# Shaping an antibody around an aspartate of RGS21

An aspartate in a surface loop of Regulator of G protein signaling 21 (RGS21) sits at the heart of this site, with neighbouring helices offering a mix of greasy and charged side chains. The binder is an antibody Fv. Every complex here is a computed model, and every binding outcome a prediction rather than a measurement.

Target: MPVKSTPTNAMAWSESMDTLLANQAGLDAFRTFLKSEFSEENVEFWLACEDYKKTESAEKIASKAMMIYSEFIQADAPKEINIDFSTRDLISRNISQPTLKCFDEAQRLIYSLMAKDSFPRFLKSEAYKKLVNSQQDGNHKRWLPFL

Starting Fv: VH: EVQLQQSGPELVKPGASVKMSCKASGYTFIKYNIHWVKQKPGQGLEWIGYIPPKKDSAKYNEKFKGKATLTSDKSSSTAYMELSSLTSEDSAVYYCARTRDNSYWGQGTLVTVSA VL: DIVMTQSPATLSVTPGDRVSLSCRASQSVINYLHWYRQKSHESPRLLIKYASTLASGIPSRFSGSGSGSDFTLSINSVEPEDVGVYYCQNNFPAQWTFGSGTKLEIK

Predicted starting complex, target first:
């Protein structure tokens, strides 16, 4: 098998974590890979923040913010994400009157962590190979870089 | 059963460093943070910080930055704390603890700083 | 920094007494307030978590109440084994802070 030396337009798209996360099959494969590395809280937090930003009512904003805080932000939370004290402290100071932006910096940090660390490893994993192979059938090929 | 077994007492000189251990057993080590707490003789409890073994990125009480260094070793299920530049103010019992779901504490490591 | 203020500092009681221990936080910690007991020469043991939830293996004579910044630990019938120092602890913003403790003694 010849070694690929130059990326194509499809190869350049394989580096977009946004495209993977927008597709349920891609997301499921990535979540499973993160579980094997004991880091699935990262994508779960990112998804919870995306859902939170779509919240319609002020009452639900407060309740959803507290759920995210207790699940991901609180020290020793069940799915505690790895963020510095200053980011956690800022969220904690704002959690009693949360805005739709209150998790934005933490979400950015976790996204960057996944993009720089987990996502490159995922693209080289057996999970990704299986995903690519399974997507050669029908319309699912459009979201993969090598369709 | 869950256990946190701490290393034995240390008698050390001012200016030296000491490294103590907290060996975990009876649970999946990387799933839980390990906290460290200082207690001077006859005094209350003071939180030092914690380390998430999964992330291996310690978090500290500001008072202990530069004094304490928290590490862990996944292969031996052991958390460590090193105290540097020891003074008599560092003489205390030091506990490790895991508190998510249930609370488990080590038996404590006595550090005595004496000329 | 959140300051945890416990009172009284010392409480001398007779077995069978009902006692209440107070803990006040300098600002709200919601319900992220926990109670520990430390017997002489032992490590601390969790009694109450999240203000009012009894920890596993703790006798039902212990109870906790309060929220926000004002919390109470109650023992409805003190037993001789309850001698020790009781600490409240919060972990709400991000870090742990302990109160100064209440020493419970038998007369």
């Amino acid at each position: 098998m010849p070694v690929k030396s130059t990326p194509t337009n499809a190869m350049a798209w394989s580096e977009s974590m946004d495209t993977l996360l927008a597709n349920q099959a891609g997301l499921d494969a990535f979540r499973t890979f993160l579980k094997s590395e004991f880091s699935e809280e990262n994508v779960e937090f990112w998804l919870a923040c995306e859902d939170y930003k779509k919240t319609e009512s002020a009452e639900k904003i407060a309740s959803k913010a507290m759920m995210i805080y207790s699940e991901f932000i609180q020290a020793d939370a069940p799915k505690e994400i790895n963020i510095d004290f200053s980011t956690r402290d800022l969220i904690s100071r704002n959690i009693s009157q949360p805005t739709l932006k209150c998790f934005d910096e933490a979400q950015r940090l976790i996204y960057s962590l996944m993009a720089k660390d987990s996502f490159p490893r995922f693209l080289k994993s057996e999970a990704y190979k299986k995903l690519v192979n399974s997507q050669q059938d029908g319309n699912h090929k459009r979201w993969l870089p090598f369709l | 059963e869950v256990q946190l077994q701490q290393s034995g007492p240390e008698l050390v000189k001012p200016g030296a460093s000491v490294k103590m251990s907290c060996k975990a057993s009876g649970y999946t080590f990387i799933k839980y943070n390990i906290h460290w707490v200082k207690q001077k003789p006859g005094q209350g409890l003071e939180w030092i910080g914690y380390i998430p073994p999964k992330k291996d990125s310690a978090k500290y009480n500001e008072k202990f930055k530069g004094k304490a260094t928290l590490t862990s070793d996944k292969s031996s299920s052991t958390a460590y704390m090193e105290l540097s530049s020891l003074t008599s103010e560092d003489s205390a019992v030091y506990y490790c603890a895991r508190t998510r779901d249930n609370s488990y504490w080590g038996q404590g490591t006595l550090v005595t700083v004496s000329a | 920094d959140i300051v945890m203020t416990q009172s009284p500092a010392t409480l001398s009681v007779t077995p069978g007494d009902r006692v209440s221990l107070s803990c006040r936080a300098s600002q709200s910690v919601i319900n992220y307030l926990h109670w520990y007991r430390q017997k002489s020469h032992e490590s601390p043991r969790l009694l109450i978590k999240y203000a009012s939830t009894l920890a596993s293996g703790i006798p039902s004579r212990f109870s906790g109440s309060g929220s926000g910044s004002d919390f109470t630990l109650s023992i409805n019938s003190v037993e001789p084994e309850d001698v020790g120092v009781y600490y409240c602890q919060n972990n709400f913003p991000a870090q742990w802070t302990f109160g100064s403790g209440t020493k419970l003694e038998i007369k």

Antibody residues are marked heavy or light and numbered sequentially along each chain; unmarked residues are the target's. At the start, the aspartate, D76, takes hydrogen bonds from heavy N33 and heavy H35. Each variant is built on the best design so far, the template.

## Heavy Y to H at position 50, light Y to R at position 32

This variant is predicted to bind far less strongly than the template. Heavy Y50 lies against A75 and hydrogen-bonds to R88, while light Y32 covers M66 and Q74. The variant cannot be placed reliably, so I can only infer that the shorter ring, the new charge or both suit these surfaces poorly.

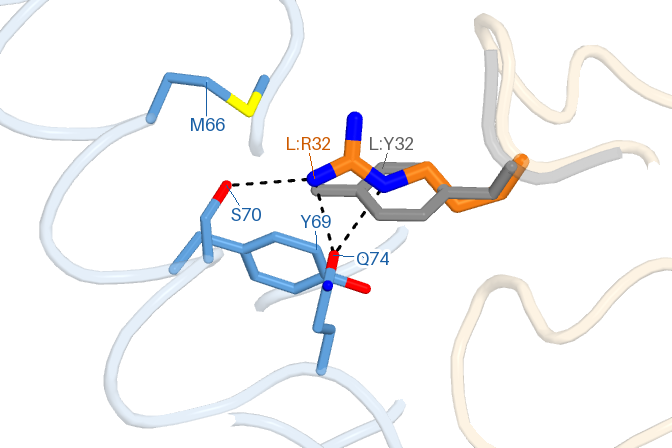
Light Y to R at position 32 beside M66 and Q74, with the old side chain gray, the new one orange and target residues blue. Throughout, dashed lines are the polar contacts of just the one model drawn; a bond that most other predictions lack is treated as absent in the text.

## Light N to Y at position 91, light F to L at position 92

When modelled, this pair appears to impair binding severely. In the template, the backbone of light N91 bonds to Q74, and light F92 rests on Y69 and I95. No trustworthy pose emerges for the variant. Tyrosine may crowd the loop near Q74, but its effect cannot be separated from the leucine's.

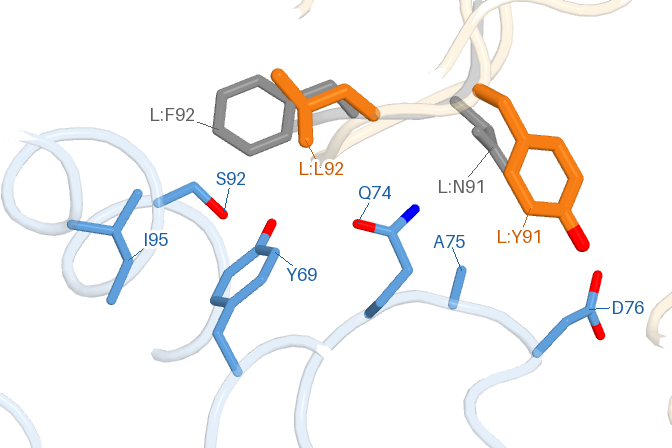
Light N to Y at position 91 and F to L at position 92, laid onto the template's pose near Y69, Q74 and I95.

## Heavy I to S at position 30, light F to L at position 92

With these mutations introduced, predicted affinity falls. Heavy I30 leans on F38, which serine only grazes, and light L92 keeps Y69 but loses I95. Both trim hydrophobic contact, which plausibly accounts for the decline.

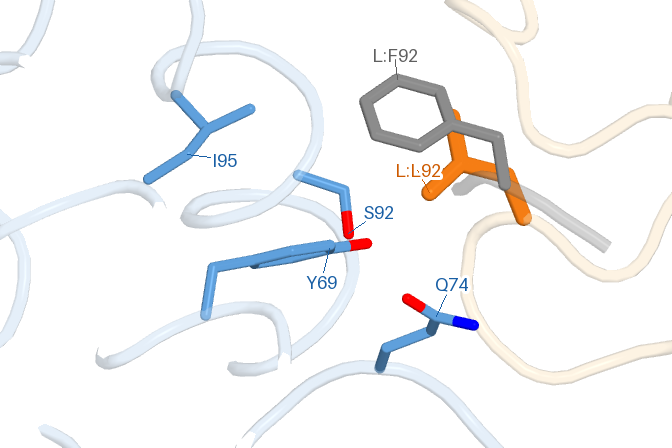
Light F to L at position 92, with Y69, S92 and I95.

## Light Y to S at position 32, light F to H at position 92

If tested, this variant is expected to come out behind the template. Light S32 hydrogen-bonds to Q74 but leaves M66; light H92 bonds to Y69 and touches S92 but leaves I95. The bonds from heavy N33 to D76 and from the light N91 backbone to Q74 also go. The new polar contacts apparently do not repay these losses.

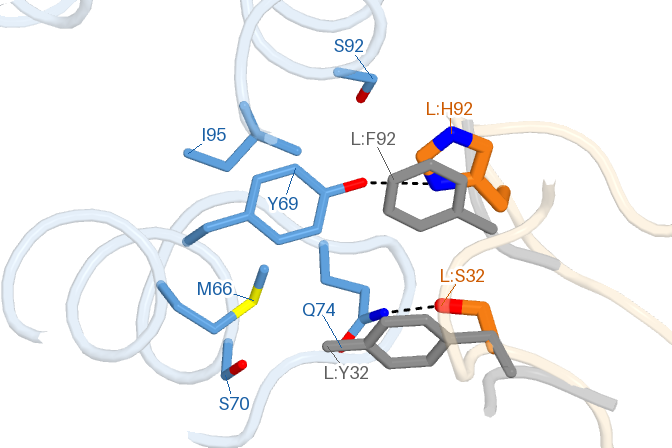
Light Y to S at position 32 and F to H at position 92, among M66, Y69, Q74 and S92.

## Light I to V at position 30, light N to S at position 91

Assessed for binding, this variant is predicted to roughly match the template, which stays in place. Light V30 gives up the isoleucine's contact with M66, suggesting that contact matters little. Light S91 keeps the bond to Q74, which runs through the backbone and so need not depend on asparagine.

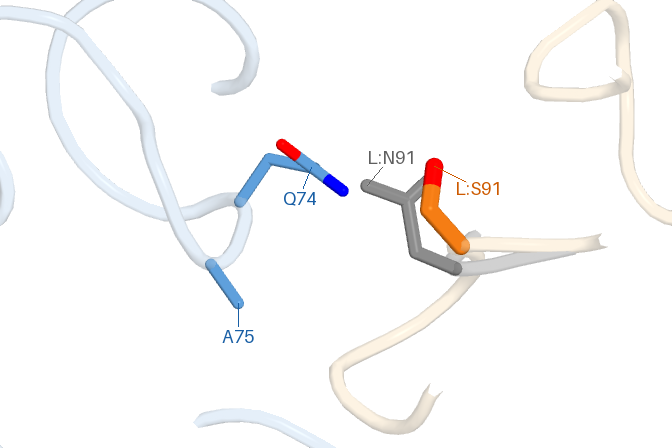
Light N to S at position 91, next to Q74 and A75.

## Heavy Y to D at position 50, light Y to E at position 32

In the model, these acids appear to impair binding. They replace the rings that cover A75, M66 and Q74, and there is no dependable pose to inspect. Carboxylates are costly to bury, and repulsion from D76 and E80 could outweigh any attraction to R88.

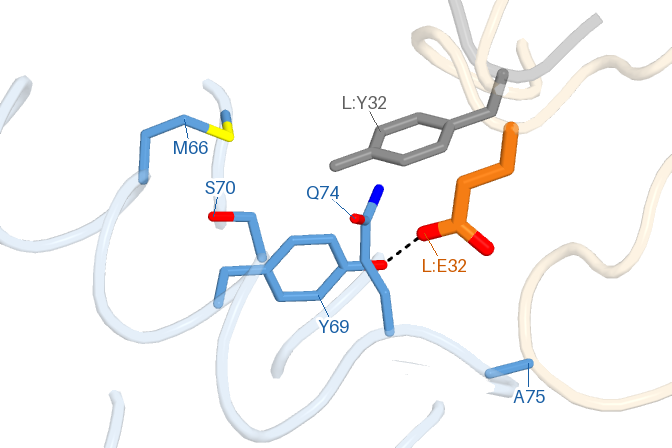
Light Y to E at position 32, near M66, Y69 and Q74.

## Heavy Y to Q at position 50, light F to H at position 92

With this pair in place, computed affinity drops. Heavy Q50 only brushes D76 and E80, without the tyrosine's hold on A75 and R88. Light H92 bonds to Y69 and Q74 and lies against Y69 and S92, but I95 is released and light Y32 slips off M66. Again, new hydrogen bonds seem insufficient compensation.

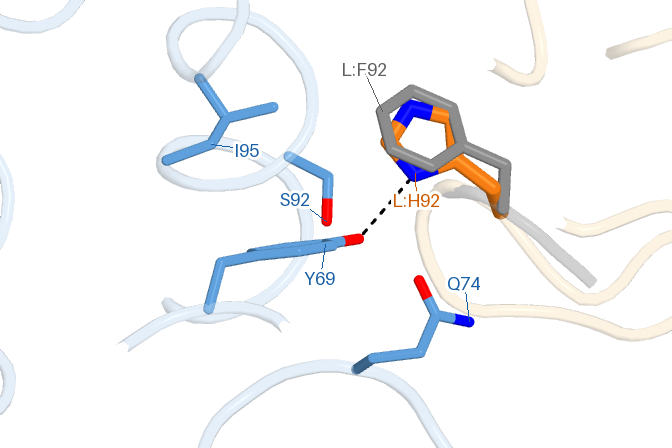
Light F to H at position 92, with Y69, Q74, S92 and I95.

## Heavy H to Q at position 35, heavy Y to Q at position 50

The prediction puts this variant far behind the template. Heavy H35 both presses on D76 and bonds to it, while heavy Y50 spans A75 and R88. The variant's placement is uncertain, but flexible amides may be poor substitutes for rings that combine hydrogen bonding with a rigid surface.

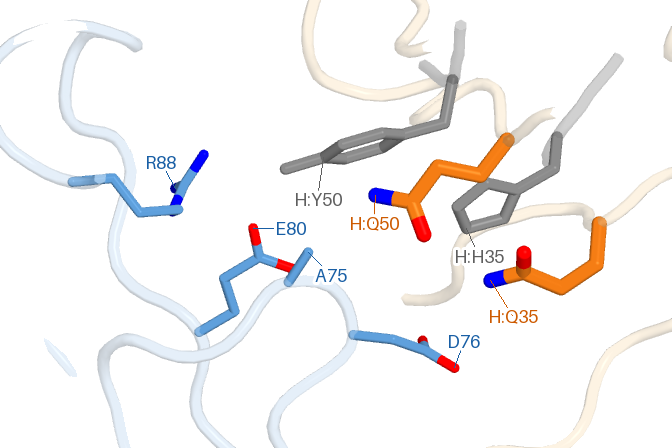
Heavy H to Q at position 35 and Y to Q at position 50, around A75, D76, E80 and R88.

## Heavy Y to K at position 50, light Y to T at position 32

This variant is computed to bind less strongly than the template. Heavy K50 trades A75 and R88 for a salt bridge with E80, and light T32 keeps Q74 but not M66. The antibody shifts, gaining some light-chain packing while heavy K59 leaves F85 and light I30 leaves M66. Complementary charge does not seem to make up for the original fit.

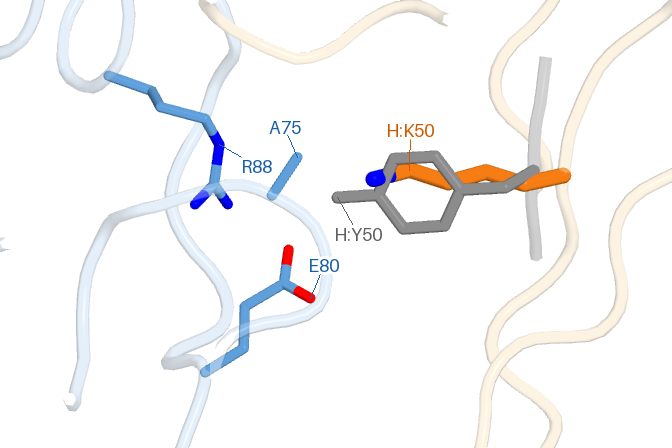
Heavy Y to K at position 50, with A75, E80 and R88.

## Heavy P to Q at position 52, light F to L at position 92

Modelled together, these mutations appear to enhance binding, and the variant becomes the template. Heavy P52 makes no stable contact, whereas glutamine bonds to the E80 backbone. Light L92 sits on S92 instead of Y69 and I95.

Elsewhere, heavy K54 pairs with E40, heavy S57 bonds to N82 and heavy R100 to the D76 backbone, while the light chain loses its M66 packing and a bond to Q74. Since the same leucine appears in earlier losing variants, I suspect the glutamine, which supplies a donor that proline lacks, but nothing isolates it.

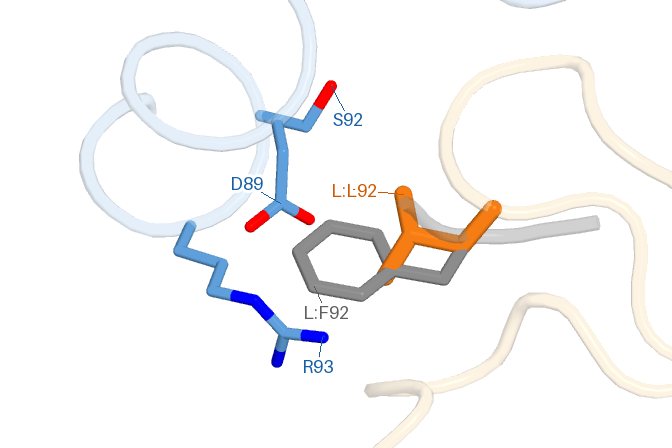
Light F to L at position 92 near D89, S92 and R93, with the old binder laid onto the new pose.

## Heavy S to N at position 57, heavy T to L at position 99

With these changes made, predicted affinity rises, and both are carried forward. Their own contacts do not explain it: heavy S57 bonds to N82 and heavy T99 to D76, and the replacements merely skim those partners. The benefit may be indirect. Heavy Y50 leaves F85 to settle on A75 and D76 and bond to the D76 backbone, although heavy N33 loses E80 and heavy K54 loses E41.

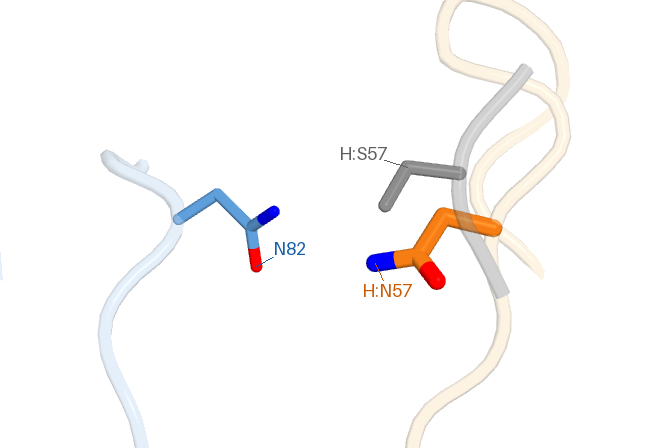
Heavy S to N at position 57, beside N82.

## Light A to E at position 55, light P to F at position 93

If tested, this variant is expected to finish ahead of the template, so it takes over. Light P93 hardly reaches Y69 and S92, whereas phenylalanine lies across S92 and R93. Light A94 gains contact with D89, and heavy E62 with F85. Light position 55 has no lasting contact either way, so broader coverage of the helix is the likelier explanation, though the glutamate could contribute.

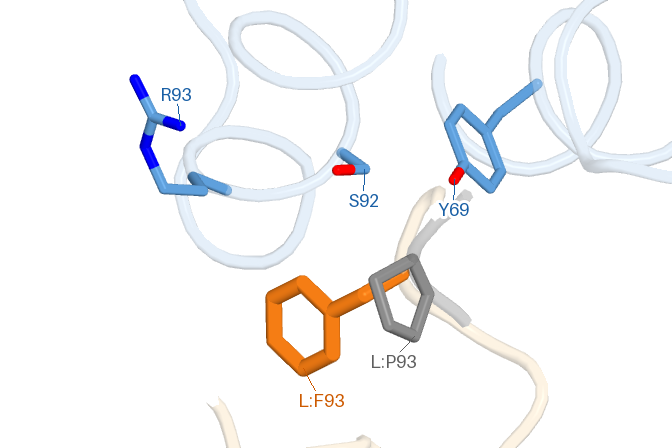
Light P to F at position 93, with Y69, S92 and R93.

## Light F to T at position 93, light A to L at position 94

This variant is predicted to bind about as strongly as the template and is not kept. Light T93 surrenders the packing on S92 and R93, while light L94 meets F85, R88 and D89, as alanine does. The larger leucine may offset the lost ring, or the ring may matter less than it appears.

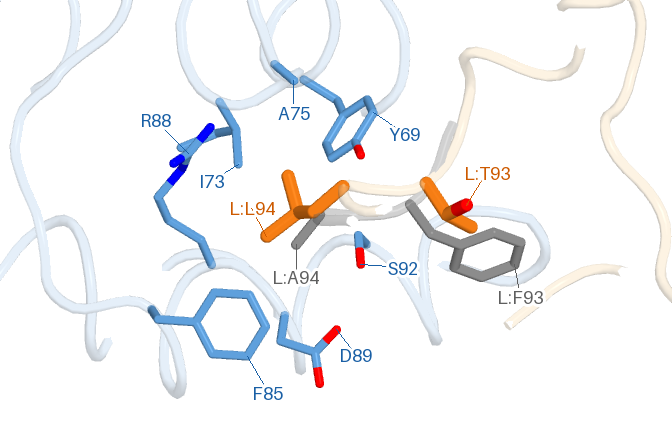
Light F to T at position 93 and A to L at position 94, near F85, R88, D89 and S92.

## Heavy L to I at position 99, light Y to F at position 32

In the model, this pair appears to impair binding greatly. Heavy I99 loses the leucine's faint touch on D76, while light F32 keeps M66 and Q74 and adds Y69, which hardly explains such a drop. Heavy Y50, however, lets go of D76 and stops packing against E80, even as other heavy-chain contacts form. Isoleucine's shape may disturb that arrangement, or the missing hydroxyl at light position 32 may matter.

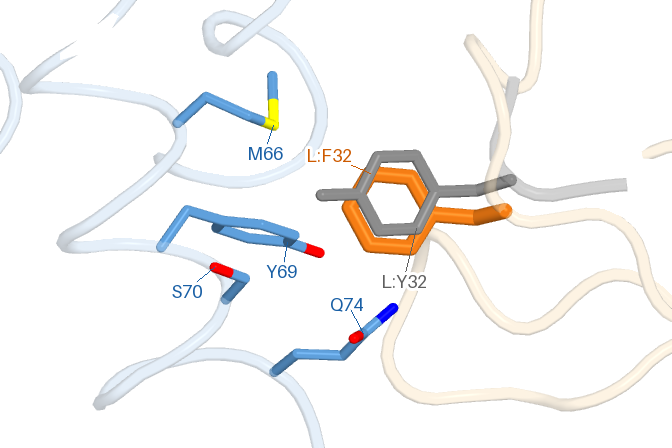
Light Y to F at position 32, among M66, Y69, S70 and Q74.

## Light I to S at position 30, light A to Q at position 94

With both introduced, computed affinity falls sharply. Light I30, which in this template rests on S96, gives way to a serine with no stable partner. Light Q94 keeps F85 and R88 and bonds to the latter, but loses D89, and light L92 comes off I95. Leucine is tolerated at light position 94, so any penalty from glutamine probably reflects polarity more than size.

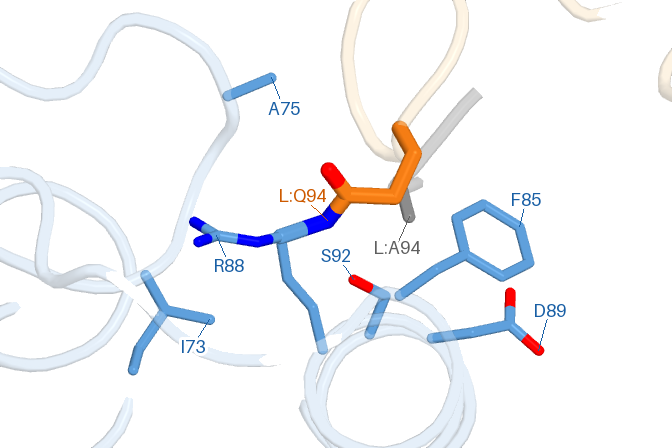
Light A to Q at position 94, facing F85, R88 and D89.

## Heavy Y to M at position 50, heavy R to H at position 100

This variant is expected to fall far behind the template. Heavy Y50 here packs against A75, D76 and E80 and bonds to E80, R88 and the D76 backbone; methionine only grazes D76. Heavy H100 keeps the arginine's contacts with the D76 backbone and P78 and adds packing on D76 and A77, but the pose shifts. Losing the tyrosine network looks the likelier cause.

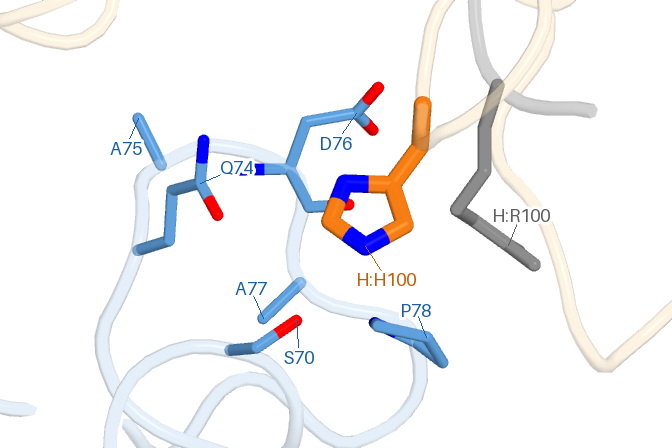
Heavy R to H at position 100, alongside D76, A77 and P78.

## The resulting design

The best design is predicted to bind far better than the start. Its heavy chain carries P to Q at position 52, S to N at position 57 and T to L at position 99. Its light chain carries A to E at position 55, F to L at position 92 and P to F at position 93.

Final Fv: VH: EVQLQQSGPELVKPGASVKMSCKASGYTFIKYNIHWVKQKPGQGLEWIGYIQPKKDNAKYNEKFKGKATLTSDKSSSTAYMELSSLTSEDSAVYYCARLRDNSYWGQGTLVTVSA VL: DIVMTQSPATLSVTPGDRVSLSCRASQSVINYLHWYRQKSHESPRLLIKYASTLESGIPSRFSGSGSGSDFTLSINSVEPEDVGVYYCQNNLFAQWTFGSGTKLEIK

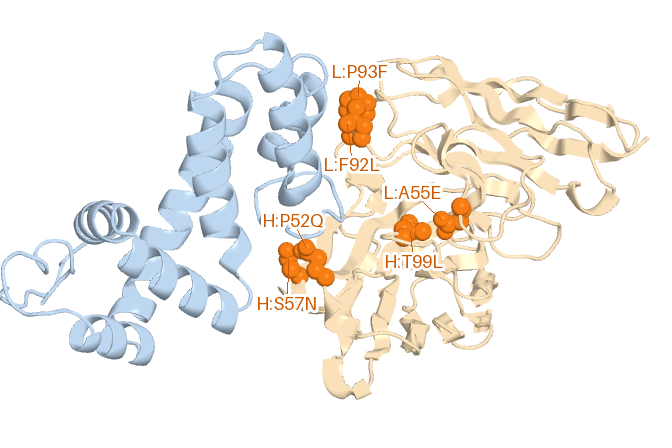
The whole final complex, target pale blue and binder pale orange, with side chains that differ from the start as orange spheres.

## What this target wants

Because the mutations come in pairs, preferences at single positions are inferences. The predictions favor enclosing the D76 loop with side chains that both pack and hydrogen-bond, notably heavy H35 and heavy Y50. Amides at heavy N33 and heavy Q52 support them by bonding to D76 and E80, and heavy R100 holds the loop's backbone.

On the light chain, they favor tyrosine at position 32 over M66 and Q74, and a compact residue at position 91 whose backbone can reach Q74. They also favor a nonpolar run at light positions 92 to 94, covering Y69 and the helix from F85 to I95.

The clearest thing to avoid is replacing heavy Y50, since every variant that does so is predicted to be weaker, even with a new salt bridge. Variants lacking light Y32 likewise all lose ground. More generally, the models disfavor trading a well-packed surface for an isolated polar contact.